# Substitution by substitution: a nanobody against a Rokubacteria protein

The target is an aminoglycoside phosphotransferase domain-containing protein from Candidatus Rokubacteria bacterium.

Target sequence: MPGFSESVTLGEFIRRAKELGVQLRHSPSLAEGPKGLLRFYYLTRGDDRPFVVLPDLRDDRRLEPATILNWCETLDLPKEDFGL

Starting nanobody, numbered sequentially along the chain: QVQLQESGGGLVQAGGSLRLSCAASGRTFNIRITGWFRQAPGKEREFVAAIYLRSGSTKYVDSVKGRFTISRDNSKNTVYLEMNSLKPEDTAVYYCGAFAGITDDPSNLAYYQYWGQGTQVTVSS

Structure prediction before any mutation:
Amino acid sequence: MPGFSESVTLGEFIRRAKELGVQLRHSPSLAEGPKGLLRFYYLTRGDDRPFVVLPDLRDDRRLEPATILNWCETLDLPKEDFGL
Amino acid sequence: QVQLQESGGGLVQAGGSLRLSCAASGRTFNIRITGWFRQAPGKEREFVAAIYLRSGSTKYVDSVKGRFTISRDNSKNTVYLEMNSLKPEDTAVYYCGAFAGITDDPSNLAYYQYWGQGTQVTVSS
């Protein structure tokens, strides 16, 4: 279905964002924190473009509508493609 | 790139106030979050406060809630940390950091791409 009866999942967001030119990356450098070295995954269109830090990689996590709006704005994505 | 410069540190008696400034220059249009961190001698750099530059939303470490206020003046590319009711345990070098991304957890220093040189805050008893 082109529309969503429930909010998109993280996996659905990433898949559609990639189709529209967004890249999934992980941090190239590690930073030290209280629990050792920190590593994270993020979405971006490129090196000089804004990015969205992913909370985790749980493909079945549902995203809140406000989160989808913020991510689409940050990544220059059409919110209509993500059920809004 | 982006350069950050802190100012406003100094020596103050317990119970006093200071306002720190973080002025950003360079290619600032993509910066989404600015945060304040502090580092006391022998300790790790720790999160103090962050502001989401577009919404104005803020986050604070619990130990400063009610005493510190982070704010922004987007027309000056400047973020402020107003520190009231200062305690000796607030003594540290204060750093501002910034990055061109969004997250639910701006306390994670690994996300910050740009850092200032730091400004010393000393609170005497």
């Amino acid at each position: 279905m082109p529309g969503f009866s429930e909010s998109v999942t993280l996996g659905e967001f990433i898949r559609r964002a990639k189709e529209l030119g967004v890249q999934l990356r992980h941090s190239p450098s590690l930073a030290e924190g209280p629990k050792g070295l920190l590593r994270f995954y993020y979405l971006t269109r490129g090196d000089d473009r804004p990015f969205v830090v992913l909370p985790d990689l749980r493909d079945d996590r549902r995203l809140e509508p406000a989160t989808i709006l913020n991510w689409c704005e940050t990544l220059d994505l059409p919110k209509e493609d993500f059920g809004l | 790139q982006v350069q950050l410069q802190e100012s406003g540190g100094g020596l103050v008696q317990a119970g006093g106030s200071l306002r720190l400034s973080c002025a950003a220059s360079g290619r600032t249009f993509n910066i989404r979050i600015t945060g304040w961190f502090r580092q006391a001698p022998g300790k790790e750099r720790e999160f103090v406060a962050a502001i989401y530059l577009r919404s104005g939303s803020t986050k604070y470490v619990d130990s400063v809630k009610g005493r510190f206020t982070i704010s922004r003046d987007n027309s000056k590319n400047t973020v402020y940390l107003e520190m009231n009711s200062l305690k000796p345990e607030d003594t540290a070098v204060y750093y501002c950091g910034a990055f061109a991304g969004i997250t639910d957890d701006p306390s994670n220093l690994a996300y910050y791409q740009y850092w200032g040189q730091g400004t010393q805050v000393t609170v005497s008893s």

All structures and all gains or losses in binding described here are computational predictions, with no measurement to confirm them.

## 1. Leu109→Ile

Q: What does Leu109→Ile do in the nanobody's CDR3 loop?

A: The mutant ranks about level with the starting design, which remains the baseline. Leu109 only grazes the target's Glu32, and isoleucine makes no lasting contact. Moving the branch point of a hydrophobic side chain probably matters little at the fringe of the interface.

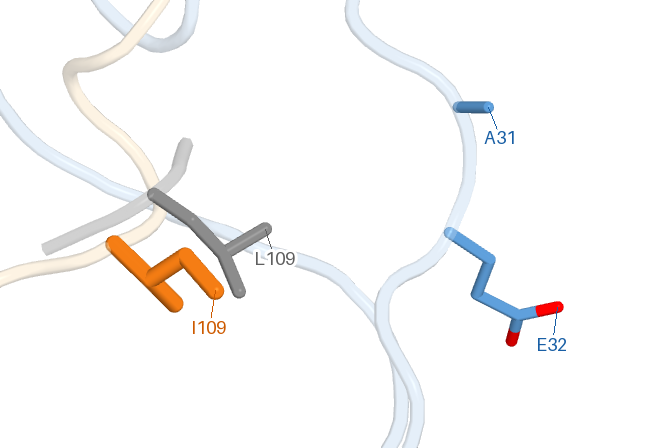
Leu109→Ile near target Ala31 and Glu32, with the old side chain in gray, the new one in orange and target residues in blue. In every panel, a dashed line is a polar contact in that particular model; the discussion ignores those that don't recur across predictions.

## 2. Ala100→Trp

Q: How does Ala100→Trp, which adds a large aromatic group to CDR3, fare?

A: It is predicted to bind worse. Ala100 forms a backbone-to-backbone hydrogen bond with the target's Phe51. Tryptophan gives up that bond and lies against target Asp48 and Arg49. The binder's Phe99 gains contact with target Val53, but its Asn30 loses hold of target Asp48 and Pro50. The bulky ring seems to disrupt more than it adds.

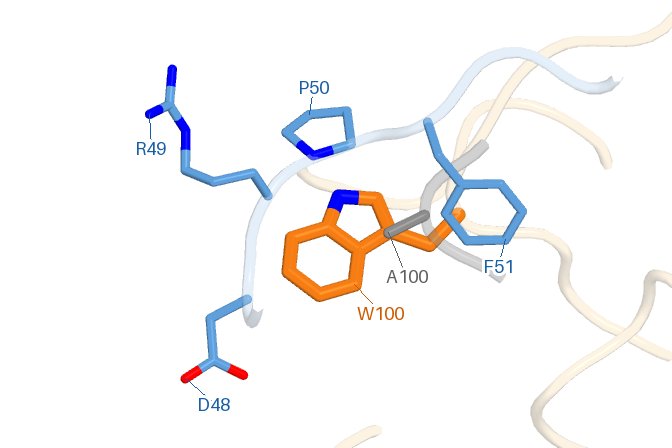
Ala100→Trp with target Asp48, Arg49, Pro50 and Phe51.

## 3. Gln113→Phe

Q: What happens with Gln113→Phe, near the end of CDR3?

A: This mutant ranks far lower. Gln113 rests against the target's Phe51, so pairing aromatic rings might seem attractive, but the mutant cannot be placed reliably on the target. The rigid ring may not fit where flexible glutamine does, though there are no trustworthy new contacts to show it.

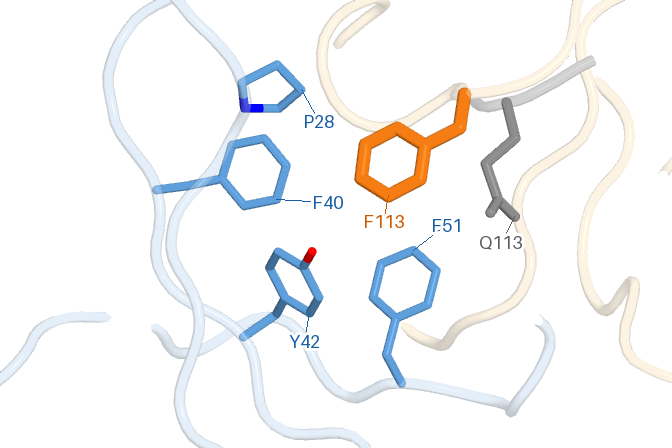
Gln113→Phe with target Pro28, Phe40, Tyr42 and Phe51.

## 4. Asn30→Lys

Q: What is the effect of placing a positive charge in CDR1 with Asn30→Lys?

A: The substitution is computed to be unfavorable. Asn30 hydrogen-bonds to the backbone of target Asp48 and sits against target Pro50. Lysine exchanges these contacts for a salt bridge with Asp48. Surface salt bridges compete with water and restrain long side chains, which may be why this one does not repay the loss.

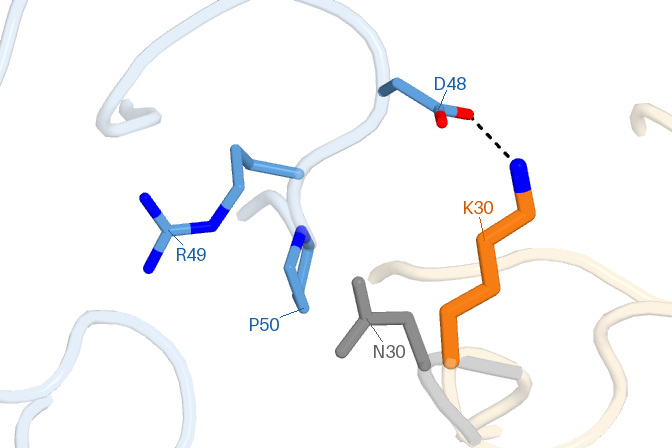
Asn30→Lys with target Asp48, Arg49 and Pro50.

## 5. Ala100→Asp

Q: How does CDR3 respond to the negative charge of Ala100→Asp?

A: The mutant is predicted to bind better and becomes the baseline, so Asp100 is carried forward. Aspartate keeps the backbone hydrogen bond with target Phe51 and, in this model, also nestles against that residue. It may be compact enough to leave the backbone pairing undisturbed. Its charge could also suit the nearby target Arg49, although no salt bridge appears.

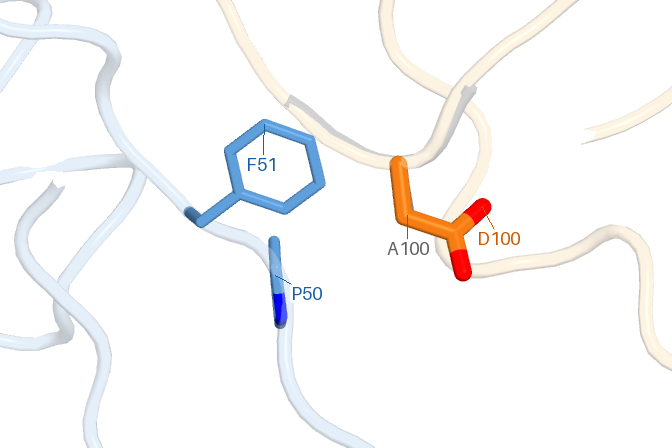
Ala100→Asp with target Pro50 and Phe51.

## 6. Gly101→Arg

Q: What does Gly101→Arg do at the next position in CDR3?

A: It gives a far poorer predicted binder. Gly101 only brushes target Phe51, yet with arginine no dependable binding arrangement emerges. The glycine lies between the binder's Asp100 and Ile102, which both hydrogen-bond to the target's backbone, so a long side chain here could pry the chains apart.

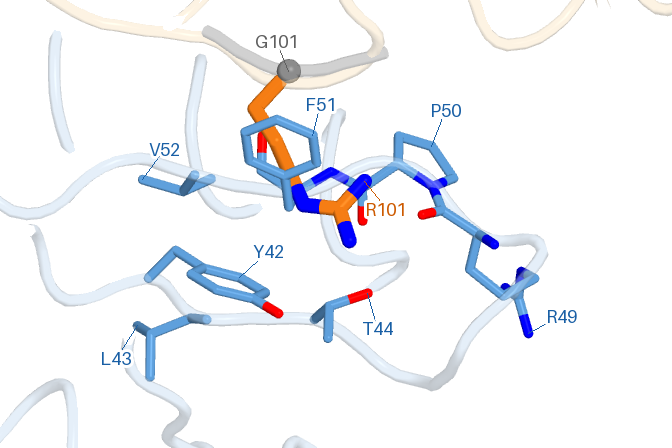
Gly101→Arg laid onto the baseline's pose, with target residues including Tyr42, Arg49, Pro50 and Phe51.

## 7. Gly101→Ser

Q: And what of Gly101→Ser, with a much smaller side chain?

A: It also ranks far lower. Glycine's light touch on target Phe51 again gives way to a complex that cannot be modelled with confidence. Since serine and arginine fare alike, the position may have no room for a side chain, or may need backbone angles that only glycine adopts easily. A residue can matter greatly while making little contact.

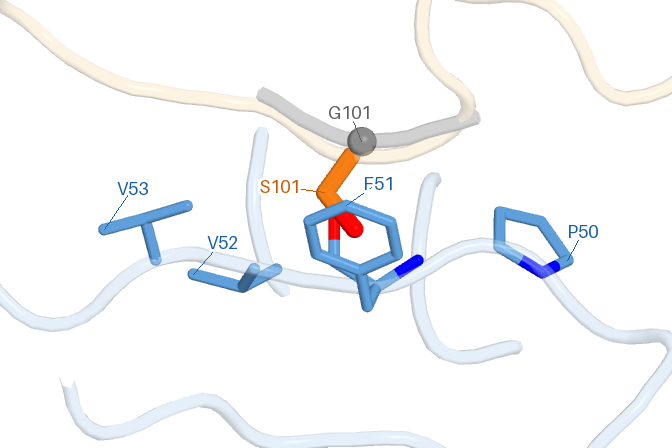
Gly101→Ser laid onto the baseline's pose, with target Pro50, Phe51, Val52 and Val53.

## 8. Thr103→Trp

Q: What comes of enlarging the hydrophobic surface of CDR3 with Thr103→Trp?

A: The change is computed to be strongly unfavorable. Thr103 leans on target Val53, whereas the tryptophan mutant finds no convincing placement. A plausible reading is that the chains run too close together here to admit an indole ring.

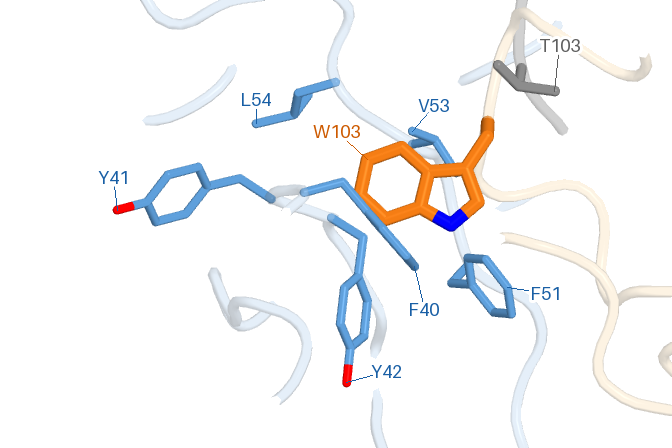
Thr103→Trp laid onto the baseline's pose, with target residues including Phe40, Tyr42, Phe51 and Val53.

## 9. Ile102→Met

Q: How does Ile102→Met, one hydrophobic residue for another in CDR3, turn out?

A: It is predicted to bind far worse. Ile102 makes backbone hydrogen bonds with target Phe51 and Val53 while fitting among target Val52, Asn70, Trp71 and Thr74. Methionine retains the hydrogen bonds but loses that packing. Shape appears to count here as well as hydrophobicity: branched isoleucine fills a niche that a flexible, linear side chain does not.

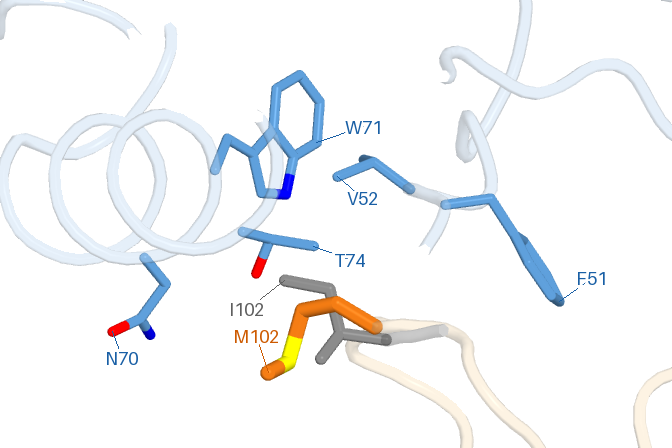
Ile102→Met with target Phe51, Val52, Asn70, Trp71 and Thr74.

## 10. Asn30→Arg

Q: Back in CDR1, what does Asn30→Arg do?

A: The mutant ranks lower. Arginine lies against target Asp48 and forms a salt bridge with it, and the binder's Asp100 picks up contact with target Pro50. However, Asn30's hydrogen bond to the Asp48 backbone and its own contact with Pro50 are gone. As with lysine, charge pairing seems a poor trade for the close fit of a short amide.

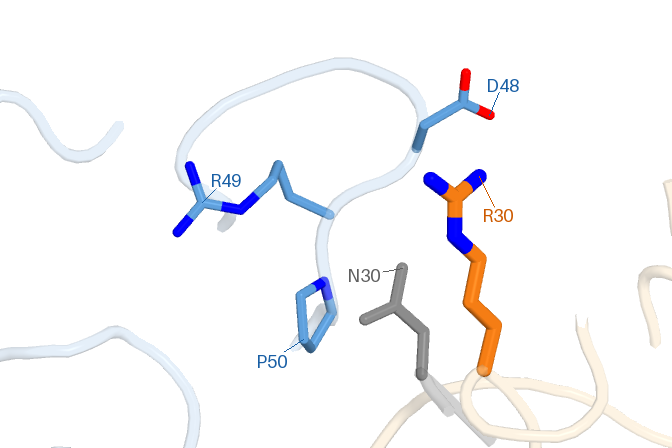
Asn30→Arg with target Asp48, Arg49 and Pro50.

## 11. Thr103→Ala

Q: What happens when Thr103→Ala trims this CDR3 side chain to a methyl group?

A: The result is a better predicted binder, and the new baseline carries both Asp100 and Ala103. Alanine touches target Val53 just as threonine does, so the contacts do not explain the gain. Taken with the tryptophan mutant, it suggests that a small side chain lets this stretch of loop settle more easily against the target.

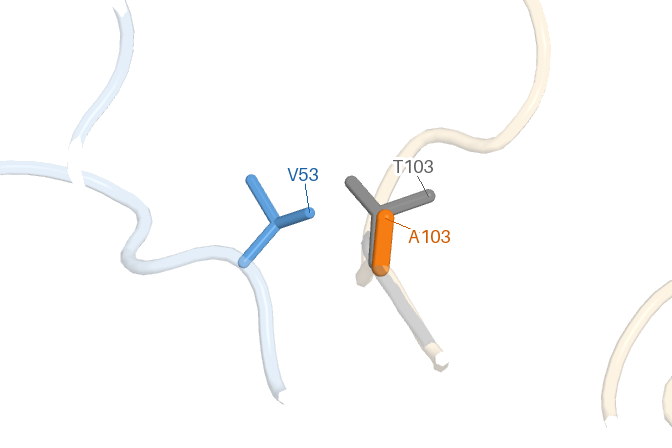
Thr103→Ala with target Val53.

## 12. Asp100→Pro

Q: What is the effect of stiffening CDR3 with Asp100→Pro?

A: It is computed to be unfavorable. In the current baseline, Asp100's steady contact is its backbone hydrogen bond with target Phe51. Proline preserves the bond and also presses against Phe51. Elsewhere, the binder's Phe99 gains contact with target Val53, while its Gln113 loses contact with Phe51. That rearrangement, or the missing charge, may account for the drop.

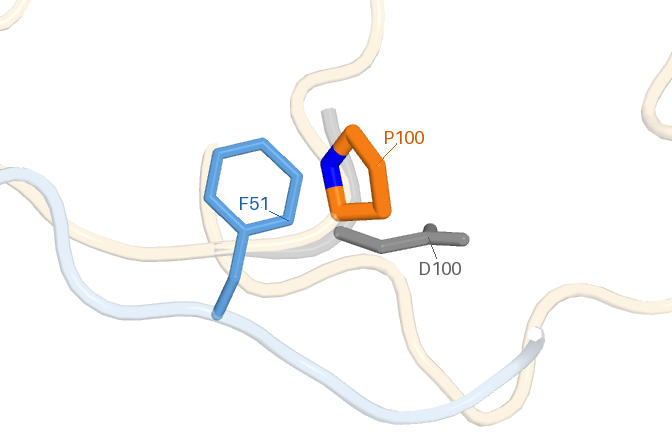
Asp100→Pro with target Phe51.

## 13. Arg54→Ser

Q: How does Arg54→Ser in CDR2 affect the design?

A: The mutant is predicted to bind worse. Arg54 forms a salt bridge with Glu73 on a target helix, and short, neutral serine hardly reaches that residue. Losing the charge pair is the likely cost. Unlike the bridges tried from binder position 30, this one appears worth having.

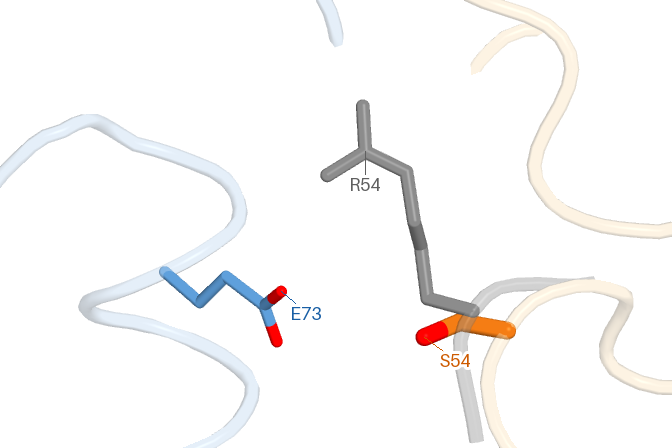
Arg54→Ser with target Glu73.

## 14. Ala110→His

Q: What does Ala110→His bring to CDR3?

A: Its ranking is essentially unchanged, and the baseline keeps alanine. Either residue rests against target Leu38. There seems to be room for the imidazole ring, but it finds no additional partner.

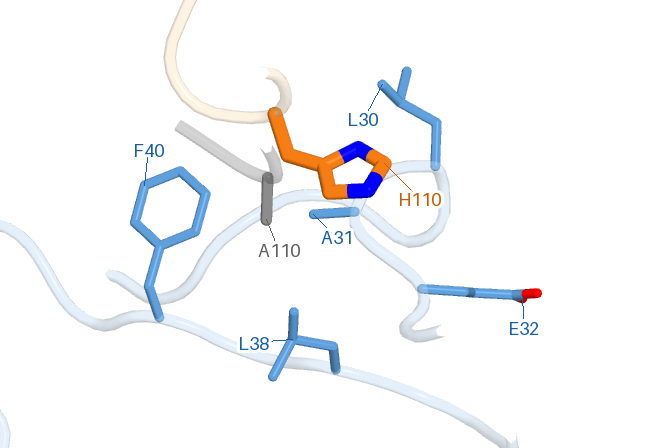
Ala110→His with target Leu30, Ala31, Glu32, Leu38 and Phe40.

## 15. Asp100→Phe

Q: How does Asp100→Phe, an aromatic ring in CDR3 near the target's Phe51, fare?

A: It is a poorer predicted binder. The backbone hydrogen bond with Phe51 survives, and the binder's Phe99 gains contact with target Val53, but the new ring finds no steady packing of its own. Aspartate now outranks alanine, proline and phenylalanine here, and tryptophan falls below alanine. This suggests a preference for a short, negatively charged side chain, although the contacts do not establish why.

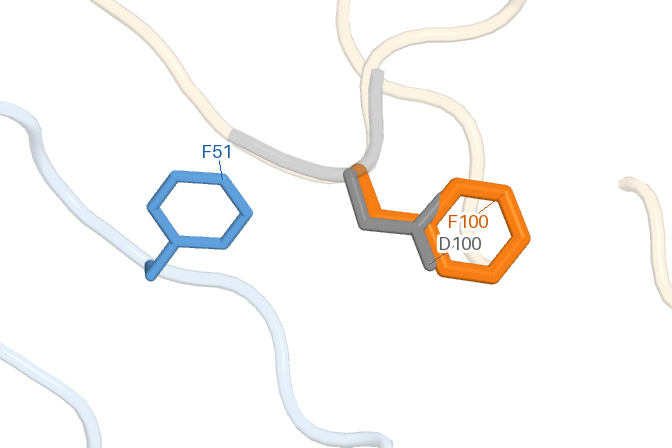
Asp100→Phe with target Phe51.

## 16. Arg32→Ser

Q: What follows from shortening a CDR1 side chain with Arg32→Ser?

A: The mutant ranks far lower. Arg32 lies against target Pro50, while serine has no stable contact and the nanobody shifts on the target. The binder's Asn30 loses its hydrogen bond to target Asp48, and its Ile102 loses contact with target Trp71. Arginine's long side chain may act as a brace that keeps other parts of the interface aligned.

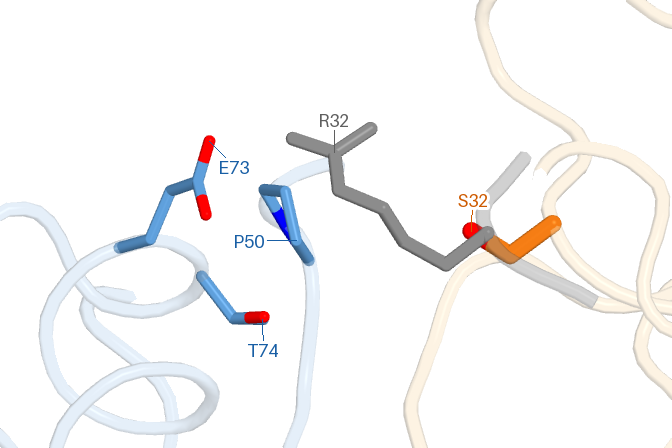
Arg32→Ser with target Pro50, Glu73 and Thr74.

## What this target wants from a binder

The best design overall combines Ala100→Asp and Thr103→Ala. It ranks far higher than the starting nanobody, and its interface is predicted with moderate confidence.

Final sequence: QVQLQESGGGLVQAGGSLRLSCAASGRTFNIRITGWFRQAPGKEREFVAAIYLRSGSTKYVDSVKGRFTISRDNSKNTVYLEMNSLKPEDTAVYYCGAFDGIADDPSNLAYYQYWGQGTQVTVSS

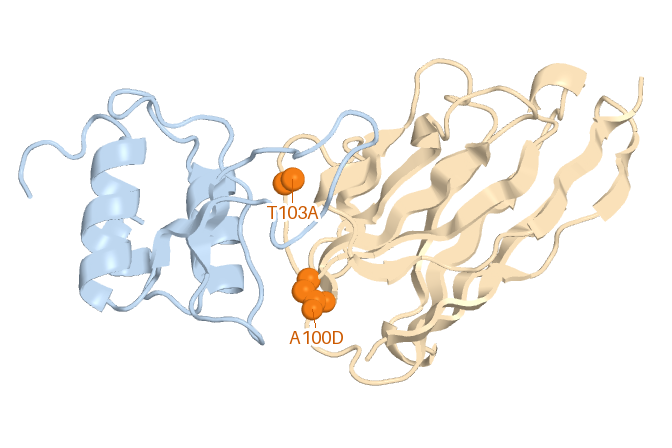
The whole final complex, with the target in pale blue, the binder in pale orange and the substituted side chains Asp100 and Ala103 as orange spheres.

The predictions favor a CDR3 that pairs its backbone with target Phe51 and Val53. Along this stretch of the binder, they prefer a short acidic residue at 100, glycine at 101, branched isoleucine at 102 to fit between target Val52 and the neighboring helix, and a small alanine at 103.

Around that core, they favor keeping the binder's Asn30 amide at the backbone of target Asp48, its long Arg32 against target Pro50, its positive Arg54 opposite target Glu73, and its Gln113 beside target Phe51. The binder's aromatic Phe99 meets target Phe51, and its Tyr111 meets target Phe40 and Val53, though neither is tested by substitution. Binder positions 109 and 110 tolerate the changes tried, without a predicted gain.

The models argue against large rings at binder positions 100, 103 and 113, proline at 100, a side chain at 101, methionine at 102, long positive residues at 30, and cutting either Arg32 or Arg54 down to serine. On this surface, predicted binding improves with compact side chains that leave the backbone pairing intact.